The target was the arsenic resistance operon repressor ArsR from Actinomycetes, possibly a single domain of it: MVREPLGEEAAAELARMFKALSDPVRLRLLSLIASYEGGEACVCDLTGPFDVSQPTISHHLKVLREAGLVGSERRGTWVYYWVLPAALAKLSALLQAGAVPAGAVPAGAGAVPAEAGA

The starting binder was an antibody Fv: VH: EVQLVQSGAEVKKPGESLKISCKGSGYTFPPPSSGWVRQMPGKGLEWMGLIFLRELKPEYSPSFQGQVTISADKSITTAYLQWSSLKASDTAMYYCARADPTALGAMKSWGQGTLVTVSS VL: DIVMTQTPLSSPVTLGQPASISCRSSQSLLYEEGINTLSWLQQRPGQPPRLLIYEASNRASGVPDRFSGSGAGTDFTLKISRVEAEDVGVYYCMQSLENPYTFGGGTKVEIK

This is the structural model for those sequences.
Amino acid sequence: MVREPLGEEAAAELARMFKALSDPVRLRLLSLIASYEGGEACVCDLTGPFDVSQPTISHHLKVLREAGLVGSERRGTWVYYWVLPAALAKLSALLQAGAVPAGAVPAGAGAVPAEAGA
Amino acid sequence: EVQLVQSGAEVKKPGESLKISCKGSGYTFPPPSSGWVRQMPGKGLEWMGLIFLRELKPEYSPSFQGQVTISADKSITTAYLQWSSLKASDTAMYYCARADPTALGAMKSWGQGTLVTVSS
Amino acid sequence: DIVMTQTPLSSPVTLGQPASISCRSSQSLLYEEGINTLSWLQQRPGQPPRLLIYEASNRASGVPDRFSGSGAGTDFTLKISRVEAEDVGVYYCMQSLENPYTFGGGTKVEIK
């Protein structure tokens, strides 16, 4: 079974995600957010585990958000963050190359040719 | 792609109650907050408030606090705007809008509007 | 409340010529990490509002590149590089930094 190589747009999107994750604090933040019951965390709860300031944590969260890895919503004084499942699915599908059945590439990845693999 | 479909136009008399709806589809969960905007005839836009769909908790503009009720169903696909007693001054177009979780506060998707006419 | 002041109130423009709309806020719209919480909306006649620009300078999906946003803090500008007939309508800026979210008074763009 032959899998289509990544197109330019899909590669650019995935590269932005990997670039955002190439930092130990951001990896730990993503993991921490995913660990919260209910699947979301207040920024107020995300600073304590780290030996850095809240503005520094907010910067890292902005990088993750701009890369499409987390969603956010401001509720009153605090911003809440959650991991975007579609983004993780795209990363997982690429890393499982060769074991991923034809058509397993996320349906929203328009940069991959839309041939009948779906 | 998020699509918002609002309930149809309403013609009402002062003192009557009304509940209009905004049904969303096409978004990935968890869904973003849903907001309501008033546009009086020939006037600009006024933010009335929103509901955080993840918490089912409304937040109101001070100008509309106590004047309307914003709610959503438990499936979090439909948001509502409700009056217990309409006034002629409530005659306006009402839009729902939903935020984009990757852009803080931006209202990415808009419903088609619901015209509410309140006259004696 | 954050007051949003738009100028001009009306902008009659010859087809193919540029248009420029200013929005000034009564306080900085800058949020953490340099994010300007300013959006531009277009409302064509008889239609709902449509998002054009978010975070001051980012074009929403499907918005033609003749639309551009710039500015920071309290002063923001929407530019249309070459006005087309379909650009007729009212343009609003909106702040989403704090409750209540507020809009500018609108700028009517029309073909003269």

Every statement about binding here was inferred from computed structures, and neither the structures nor the outcomes were measured. HC and LC mark the binder's heavy and light chains, each numbered sequentially rather than by an antibody convention.

The site centred on the ArsR strands carrying Ser72, Glu73, Arg74, Arg75, Val79 and Trp82. It extended to a helix bearing Ser58, Lys62 and Arg65, and to Glu40 in a loop. In the starting model, the heavy chain covered ArsR Glu73, Arg75 and Trp82, while the light chain reached the helix, Arg74 and Val79. Each mutant was built on the running best, initially the starting design, and compared with it.

## Mutant 1: LC Glu33Ile

LC Glu33Ile, in CDR-L1, was expected to give a weaker binder. The glutamate had rested against ArsR Ser58, His59 and Lys62, hydrogen bonding to the side chain and backbone of His59 and, through its own backbone, to Lys62. The mutant could not be placed reliably on the target. An isoleucine side chain cannot accept hydrogen bonds, which probably made it a poor match for this polar patch. Glutamate stayed.

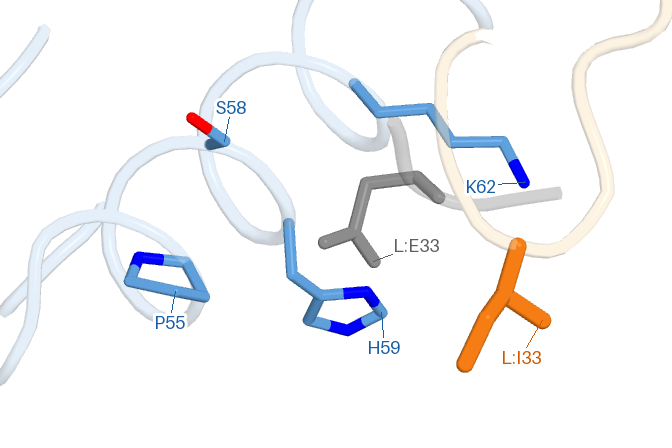
LC Glu33Ile is overlaid on the earlier pose, with the old side chain gray, the new one orange, and ArsR Ser58, His59 and Lys62 blue. Only one of the repeated predictions is pictured each time, with dashes for its possible hydrogen bonds; a bond that most other predictions lack is treated as absent in the text.

## Mutant 2: HC Phe52Tyr

With HC Phe52Tyr in CDR-H2, expected binding was about the same. Both rings lay against ArsR Glu73 and Arg75, whose side chains offer nonpolar carbon surface as well as charged tips. The added hydroxyl made no evident new interaction, and the running best kept phenylalanine.

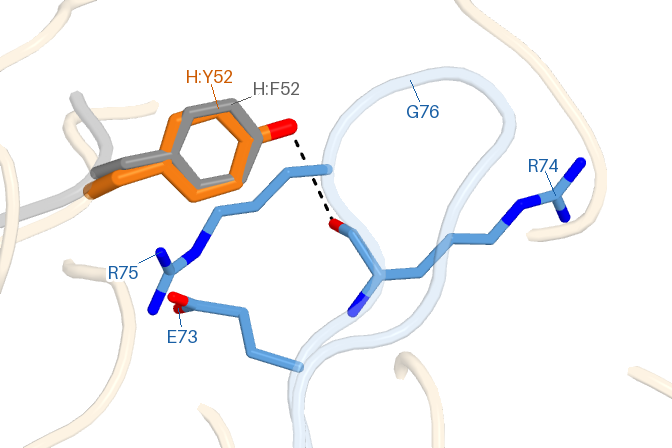
HC Phe52Tyr is shown beside ArsR Glu73, Arg74 and Arg75.

## Mutant 3: HC Pro30His, HC Arg54Thr, LC Glu33Tyr

Combining HC Pro30His, HC Arg54Thr and LC Glu33Tyr produced what was expected to be a far weaker binder. HC Pro30 in CDR-H1 had touched ArsR Trp82. HC Arg54 in CDR-H2 had lain against ArsR Arg75 and Trp82 and formed a salt bridge with Glu40, while LC Glu33 had bonded to ArsR His59.

No dependable model of the new complex emerged. Threonine is too short and neutral to reproduce the arginine's salt bridge, but the loss could not be assigned to any one mutation. All three were discarded.

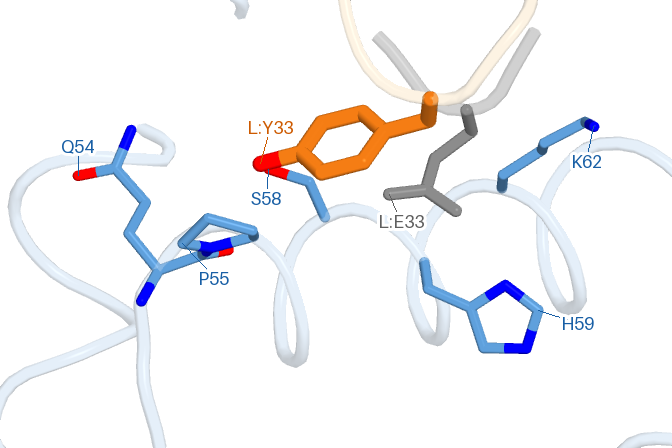
LC Glu33Tyr is superimposed on the earlier pose near ArsR Ser58, His59 and Lys62.

## Mutant 4: HC Pro30Leu, Pro32Arg, Ser33Glu

The CDR-H1 mutant carrying HC Pro30Leu, Pro32Arg and Ser33Glu was expected to be a much weaker binder. Beforehand, HC Pro30 had met ArsR Trp82, HC Pro32 had grazed ArsR Glu73, and HC Ser33 had hydrogen bonded to that glutamate through both backbone and side chain.

The mutant's position on ArsR was uncertain. Removing two prolines may have loosened the loop, and the new glutamate may have repelled ArsR Glu73, but these effects were not separated. The running best was unchanged.

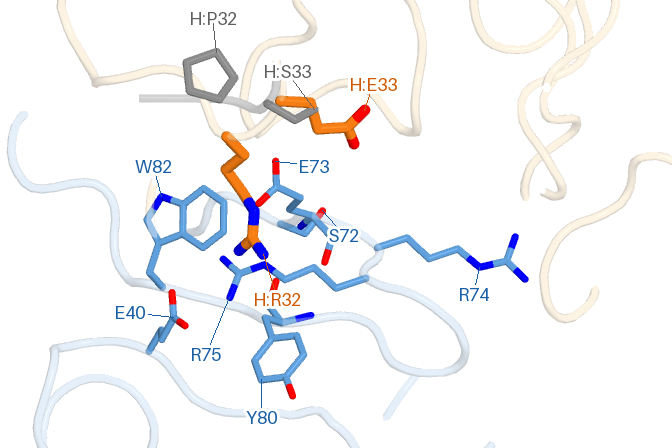
HC Pro32Arg and Ser33Glu are laid over the earlier pose, with ArsR Glu40, Glu73, Arg75 and Trp82.

## Mutant 5: LC Glu98Asp

LC Glu98Asp, in CDR-L3, was expected to make the binder neither stronger nor weaker. Either acid only brushed ArsR Arg74. Shortening a marginal side chain while preserving its charge apparently mattered little, and the mutation was not adopted.

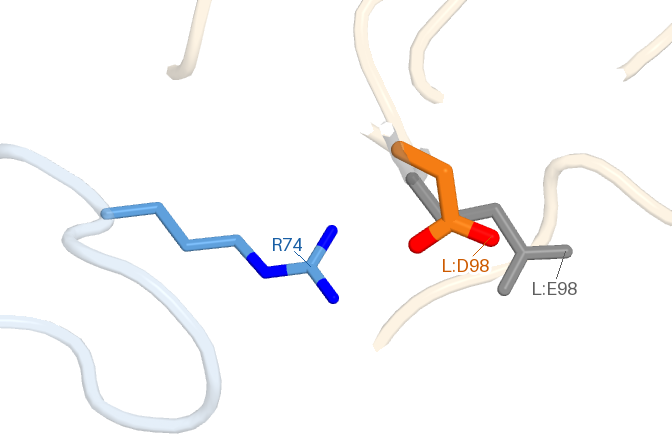
LC Glu98Asp appears next to ArsR Arg74.

## Mutant 6: HC Ala103Met

A stronger binder was expected from HC Ala103Met in CDR-H3. Like alanine, methionine made only glancing contact with ArsR Arg65. Elsewhere, HC Ser33 lost its side-chain hydrogen bond to ArsR Glu73, and LC Glu33 lost its bond to the ArsR His59 backbone. Although methionine offers more nonpolar surface, these contacts did not explain the gain. This mutant became the running best.

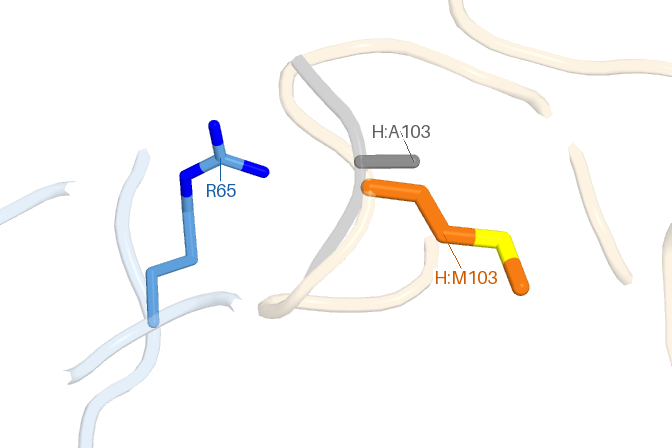
HC Ala103Met is drawn with ArsR Arg65.

## Mutant 7: HC Glu55Met

HC Glu55Met, in CDR-H2, was expected to weaken the binder. The glutamate had lain along ArsR Arg75 and formed a salt bridge with it, despite being near the negative ArsR Glu40. With methionine, no trustworthy arrangement of the complex was found. Pairing with the arginine was probably worth more than relief from the nearby like charge, and glutamate was retained.

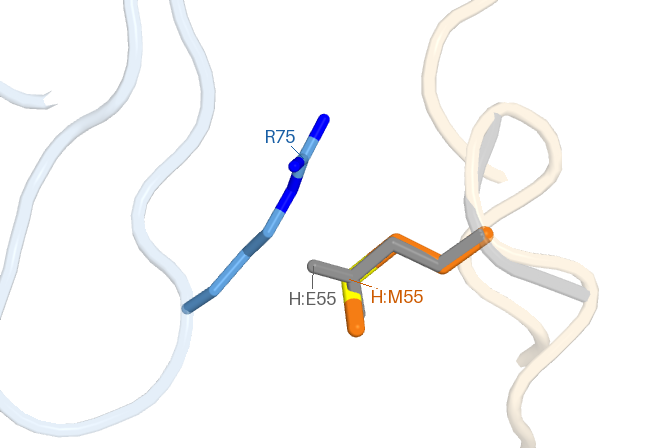
HC Glu55Met is shown alongside ArsR Arg75.

## Mutant 8: HC Phe52Arg

The HC Phe52Arg mutant was expected to bind about as well as the running best. Arginine preserved the ring's packing against ArsR Glu73 and Arg75, and added a salt bridge to Glu73 and a hydrogen bond to the Arg74 backbone. It also brought positive charge close to ArsR Arg75.

Around it, HC Phe29 shifted from ArsR Pro85 to Gly68, Leu84 and Ala86. HC Ser33 lost its backbone hydrogen bond to ArsR Glu73, and HC Pro101 came away from ArsR Gly71. Gains and losses may have cancelled, and the running best stayed as it was.

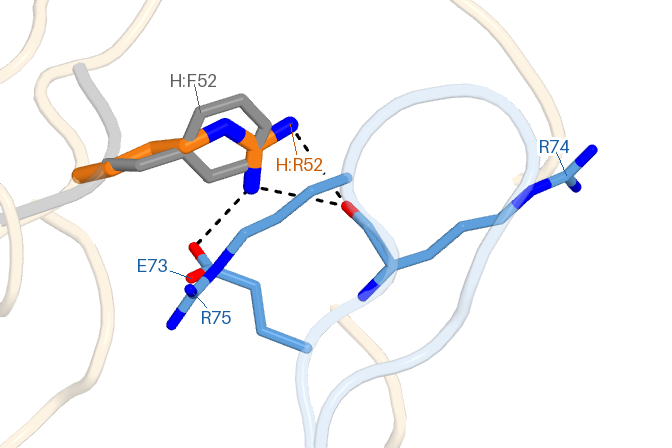
HC Phe52Arg is seen among ArsR Glu73, Arg74 and Arg75.

## Mutant 9: HC Phe52Tyr

HC Phe52Tyr, now in the presence of HC Met103, again left expected binding essentially unchanged. Tyrosine covered ArsR Glu73 and Arg75 as phenylalanine had, suggesting that their shared ring did the work. It was not carried forward.

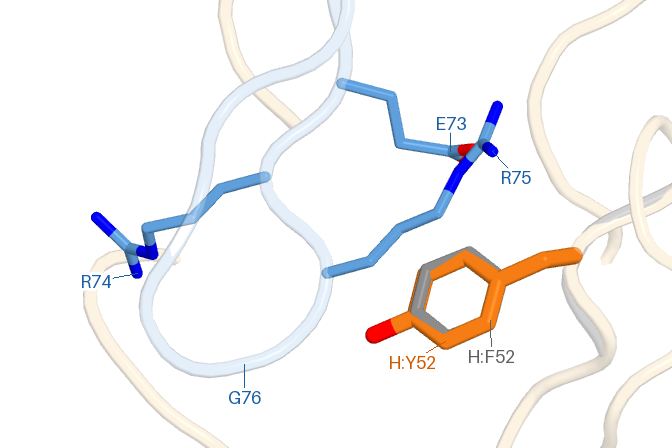
HC Phe52Tyr is pictured with ArsR Glu73 through Gly76.

## Mutant 10: HC Pro32Arg

On its own, HC Pro32Arg was expected to yield a far weaker binder. In the running best, this CDR-H1 proline sat against ArsR Glu73 and Trp82, whereas the arginine mutant had no well-defined placement. A nearby glutamate was thus no guarantee that a positive residue would suit. The position probably needed proline's compact shape or its restraint on the backbone, and proline remained.

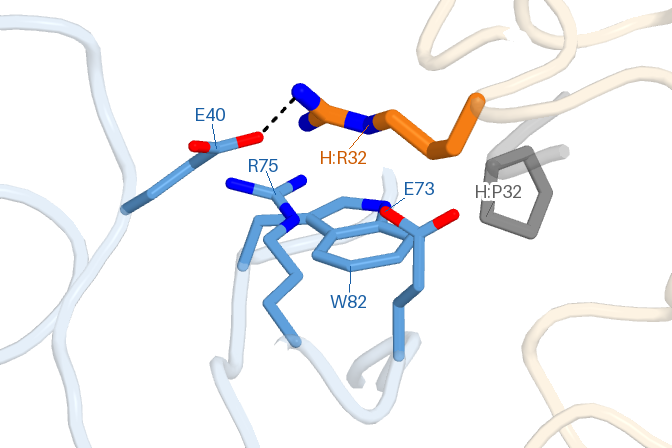
HC Pro32Arg is displayed with ArsR Glu40, Glu73, Arg75 and Trp82.

## Mutant 11: HC Phe52Lys

A much weaker binder was expected with HC Phe52Lys. Phenylalanine had lain across ArsR Glu73 and Arg75, but the lysine model was too uncertain for contacts to be assigned. Since arginine had been tolerated, positive charge alone could not account for this. Lysine lacks the flat face common to an aromatic ring and arginine's guanidinium group, which may have been the difference. The mutation was dropped.

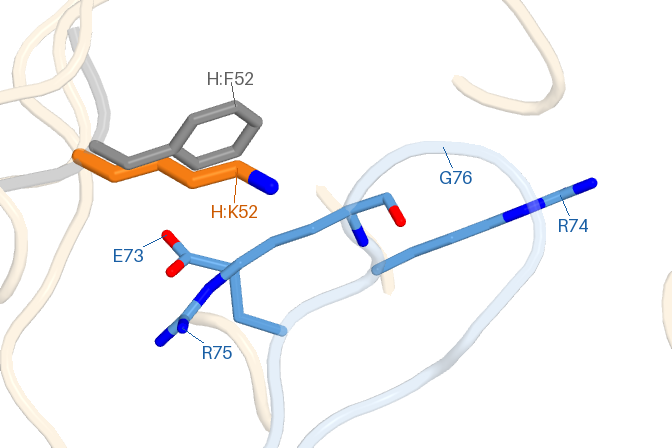
HC Phe52Lys is overlaid on the earlier pose beside ArsR Glu73, Arg74 and Arg75.

## Mutant 12: HC Leu104Glu

HC Leu104Glu, in CDR-H3, was expected to give a comparable binder. Leucine had leaned on ArsR Arg65, while glutamate formed a salt bridge with ArsR Arg74 instead. HC Ser33 regained a hydrogen bond to ArsR Glu73, and HC Arg54 gained packing against ArsR Arg75.

In exchange, HC Phe29 left ArsR Pro85, LC Tyr31 left ArsR Val79, and LC Glu32 lost a hydrogen bond to ArsR Ser58. The trade seemed roughly even, and leucine was kept.

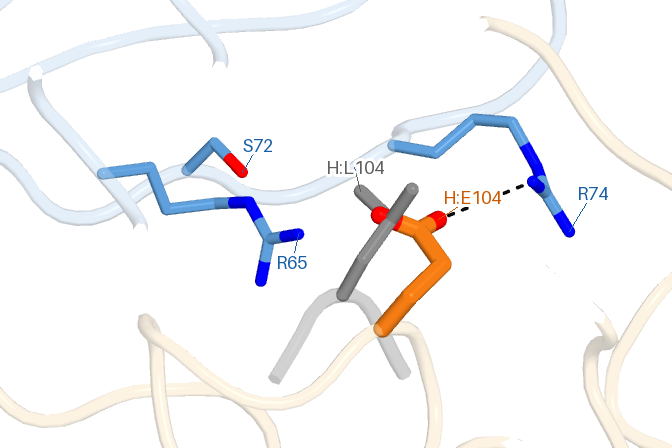
HC Leu104Glu appears with ArsR Arg65, Ser72 and Arg74.

## Mutant 13: HC Phe29Tyr, LC Tyr31Phe, LC Thr37Leu

Together, HC Phe29Tyr, LC Tyr31Phe and LC Thr37Leu were expected to make a stronger binder. In CDR-H1, HC Phe29 had contacted ArsR Trp82 and Pro85, whereas tyrosine settled on Leu84 and Ala86. In CDR-L1, LC Phe31 maintained the tyrosine's packing against ArsR Arg74 and Val79, so that contact did not require a hydroxyl. LC Leu37 just reached ArsR Arg74, where threonine had made no consistent contact with the target.

A better nonpolar fit was a plausible reason, although no single mutation could be credited. All three entered the running best.

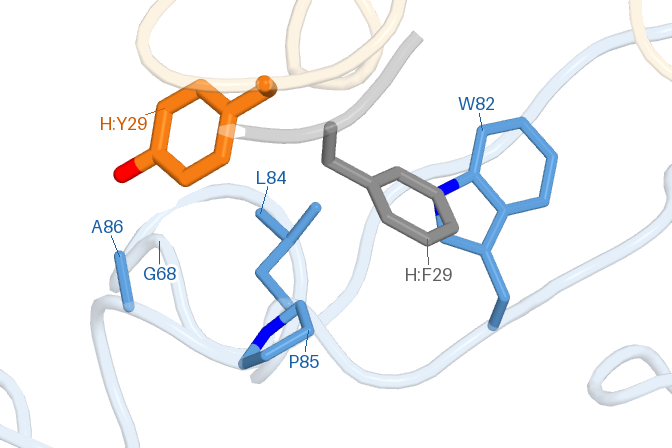
HC Phe29Tyr is shown near ArsR Trp82, Leu84, Pro85 and Ala86.

## Mutant 14: HC Pro32Lys, Phe52His, Thr102Asp

With HC Pro32Lys, Phe52His and Thr102Asp, the design was expected to be a far weaker binder. The proline had contacted ArsR Glu73 and Trp82, and the phenylalanine ArsR Glu73 and Arg75. The CDR-H3 threonine had lightly touched ArsR Arg65, Gly68, Val70 and Leu84.

The new complex could not be modelled with confidence. A long cation replacing HC Pro32 recalled mutant 10, but either of the other mutations could have contributed. None was retained.

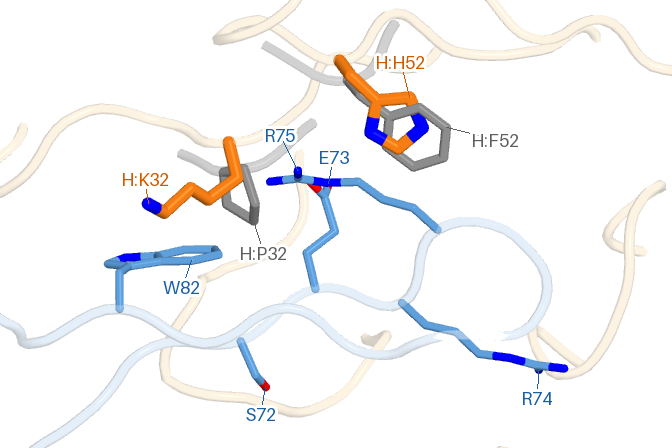
HC Pro32Lys and Phe52His are superimposed on the earlier pose with ArsR Glu73, Arg75 and Trp82.

## Mutant 15: HC Phe52Asn

HC Phe52Asn was expected to leave the binder much weaker. Asparagine hydrogen bonded to ArsR Glu73 but gave up the ring's packing against Glu73 and Arg75. HC Tyr29 also separated from ArsR Leu84, and HC Pro32 from ArsR Glu73 and Trp82. A small polar group apparently could not replace a broad contact surface, and the mutant was set aside.

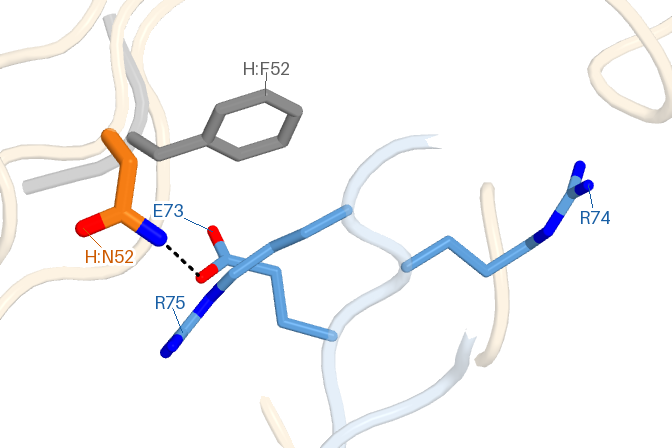
HC Phe52Asn is drawn beside ArsR Glu73, Arg74 and Arg75.

## Mutant 16: HC Phe52Arg

Made on the running best from mutant 13, HC Phe52Arg was expected to give a stronger binder. Arginine again kept the packing against ArsR Glu73 and Arg75, added a salt bridge to Glu73 and bonded to the Arg74 backbone, despite the like charge of Arg75. LC Glu32 lost its hydrogen bond to ArsR Ser58, and LC Glu33 its packing there.

The same local interactions had brought no net benefit in mutant 8, so their value appeared to depend on the surrounding mutations. This time arginine was carried forward.

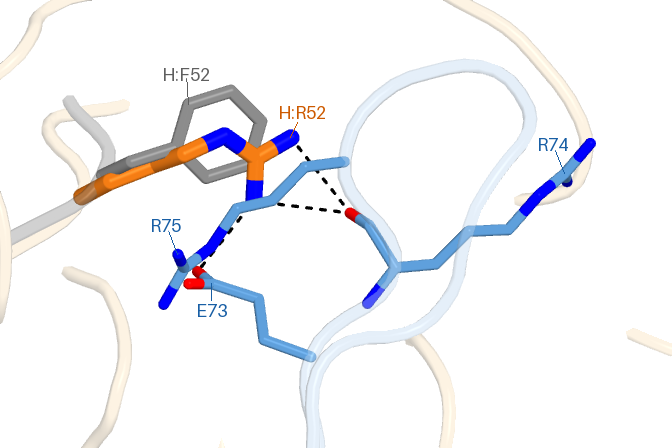
HC Phe52Arg is pictured with ArsR Glu73, Arg74 and Arg75.

## The overall best

Mutant 16 was the best design, with this sequence: VH: EVQLVQSGAEVKKPGESLKISCKGSGYTYPPPSSGWVRQMPGKGLEWMGLIRLRELKPEYSPSFQGQVTISADKSITTAYLQWSSLKASDTAMYYCARADPTMLGAMKSWGQGTLVTVSS VL: DIVMTQTPLSSPVTLGQPASISCRSSQSLLFEEGINLLSWLQQRPGQPPRLLIYEASNRASGVPDRFSGSGAGTDFTLKISRVEAEDVGVYYCMQSLENPYTFGGGTKVEIK

It differed from the start by HC Phe29Tyr, Phe52Arg and Ala103Met, and by LC Tyr31Phe and Thr37Leu. It was expected to be a far stronger binder than the start, with moderate confidence in its modelled interface.

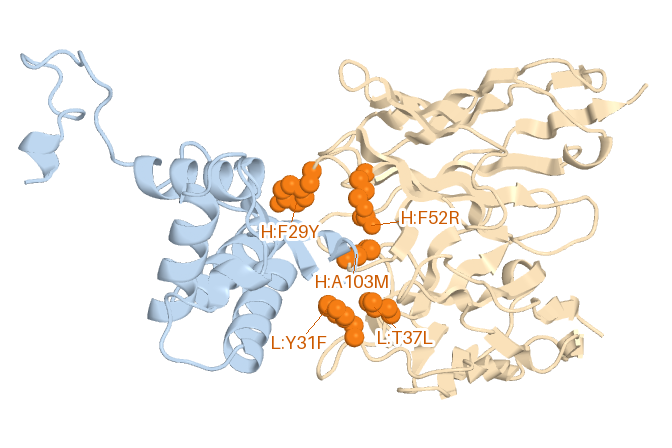
The whole final complex shows ArsR in pale blue, the binder in pale orange, and side chains that differ from the start as orange spheres.

## What ArsR wanted from a binder

The predictions favored a large side chain with a flat face at HC 52, lying against ArsR Glu73 and Arg75. Phenylalanine and tyrosine served equally, and arginine surpassed phenylalanine in the final background. They also favored proline at HC 32 against ArsR Glu73 and Trp82, and glutamate at HC 55 opposite ArsR Arg75. Methionine was preferred to alanine at HC 103 for no clear structural reason. HC Tyr29, LC Phe31 and LC Leu37 were favored as a set, with the rings covering ArsR Leu84, Ala86 and Ala87, and Arg74 and Val79, respectively.

Other contacts in the final model were not tested individually. Salt bridges joined HC Arg54 to ArsR Glu40 and LC Glu55 to ArsR Arg65. The backbones of HC Pro101, HC Thr102 and LC Leu97 hydrogen bonded to ArsR Ser72, Arg65 and Arg74, respectively.

The predictions argued against lysine or asparagine at HC 52, a long positive side chain at HC 32, and nonpolar replacements for HC Glu55 or LC Glu33. Overall, they favored complementary charge where it came with a shape that preserved the packing on the ArsR strands.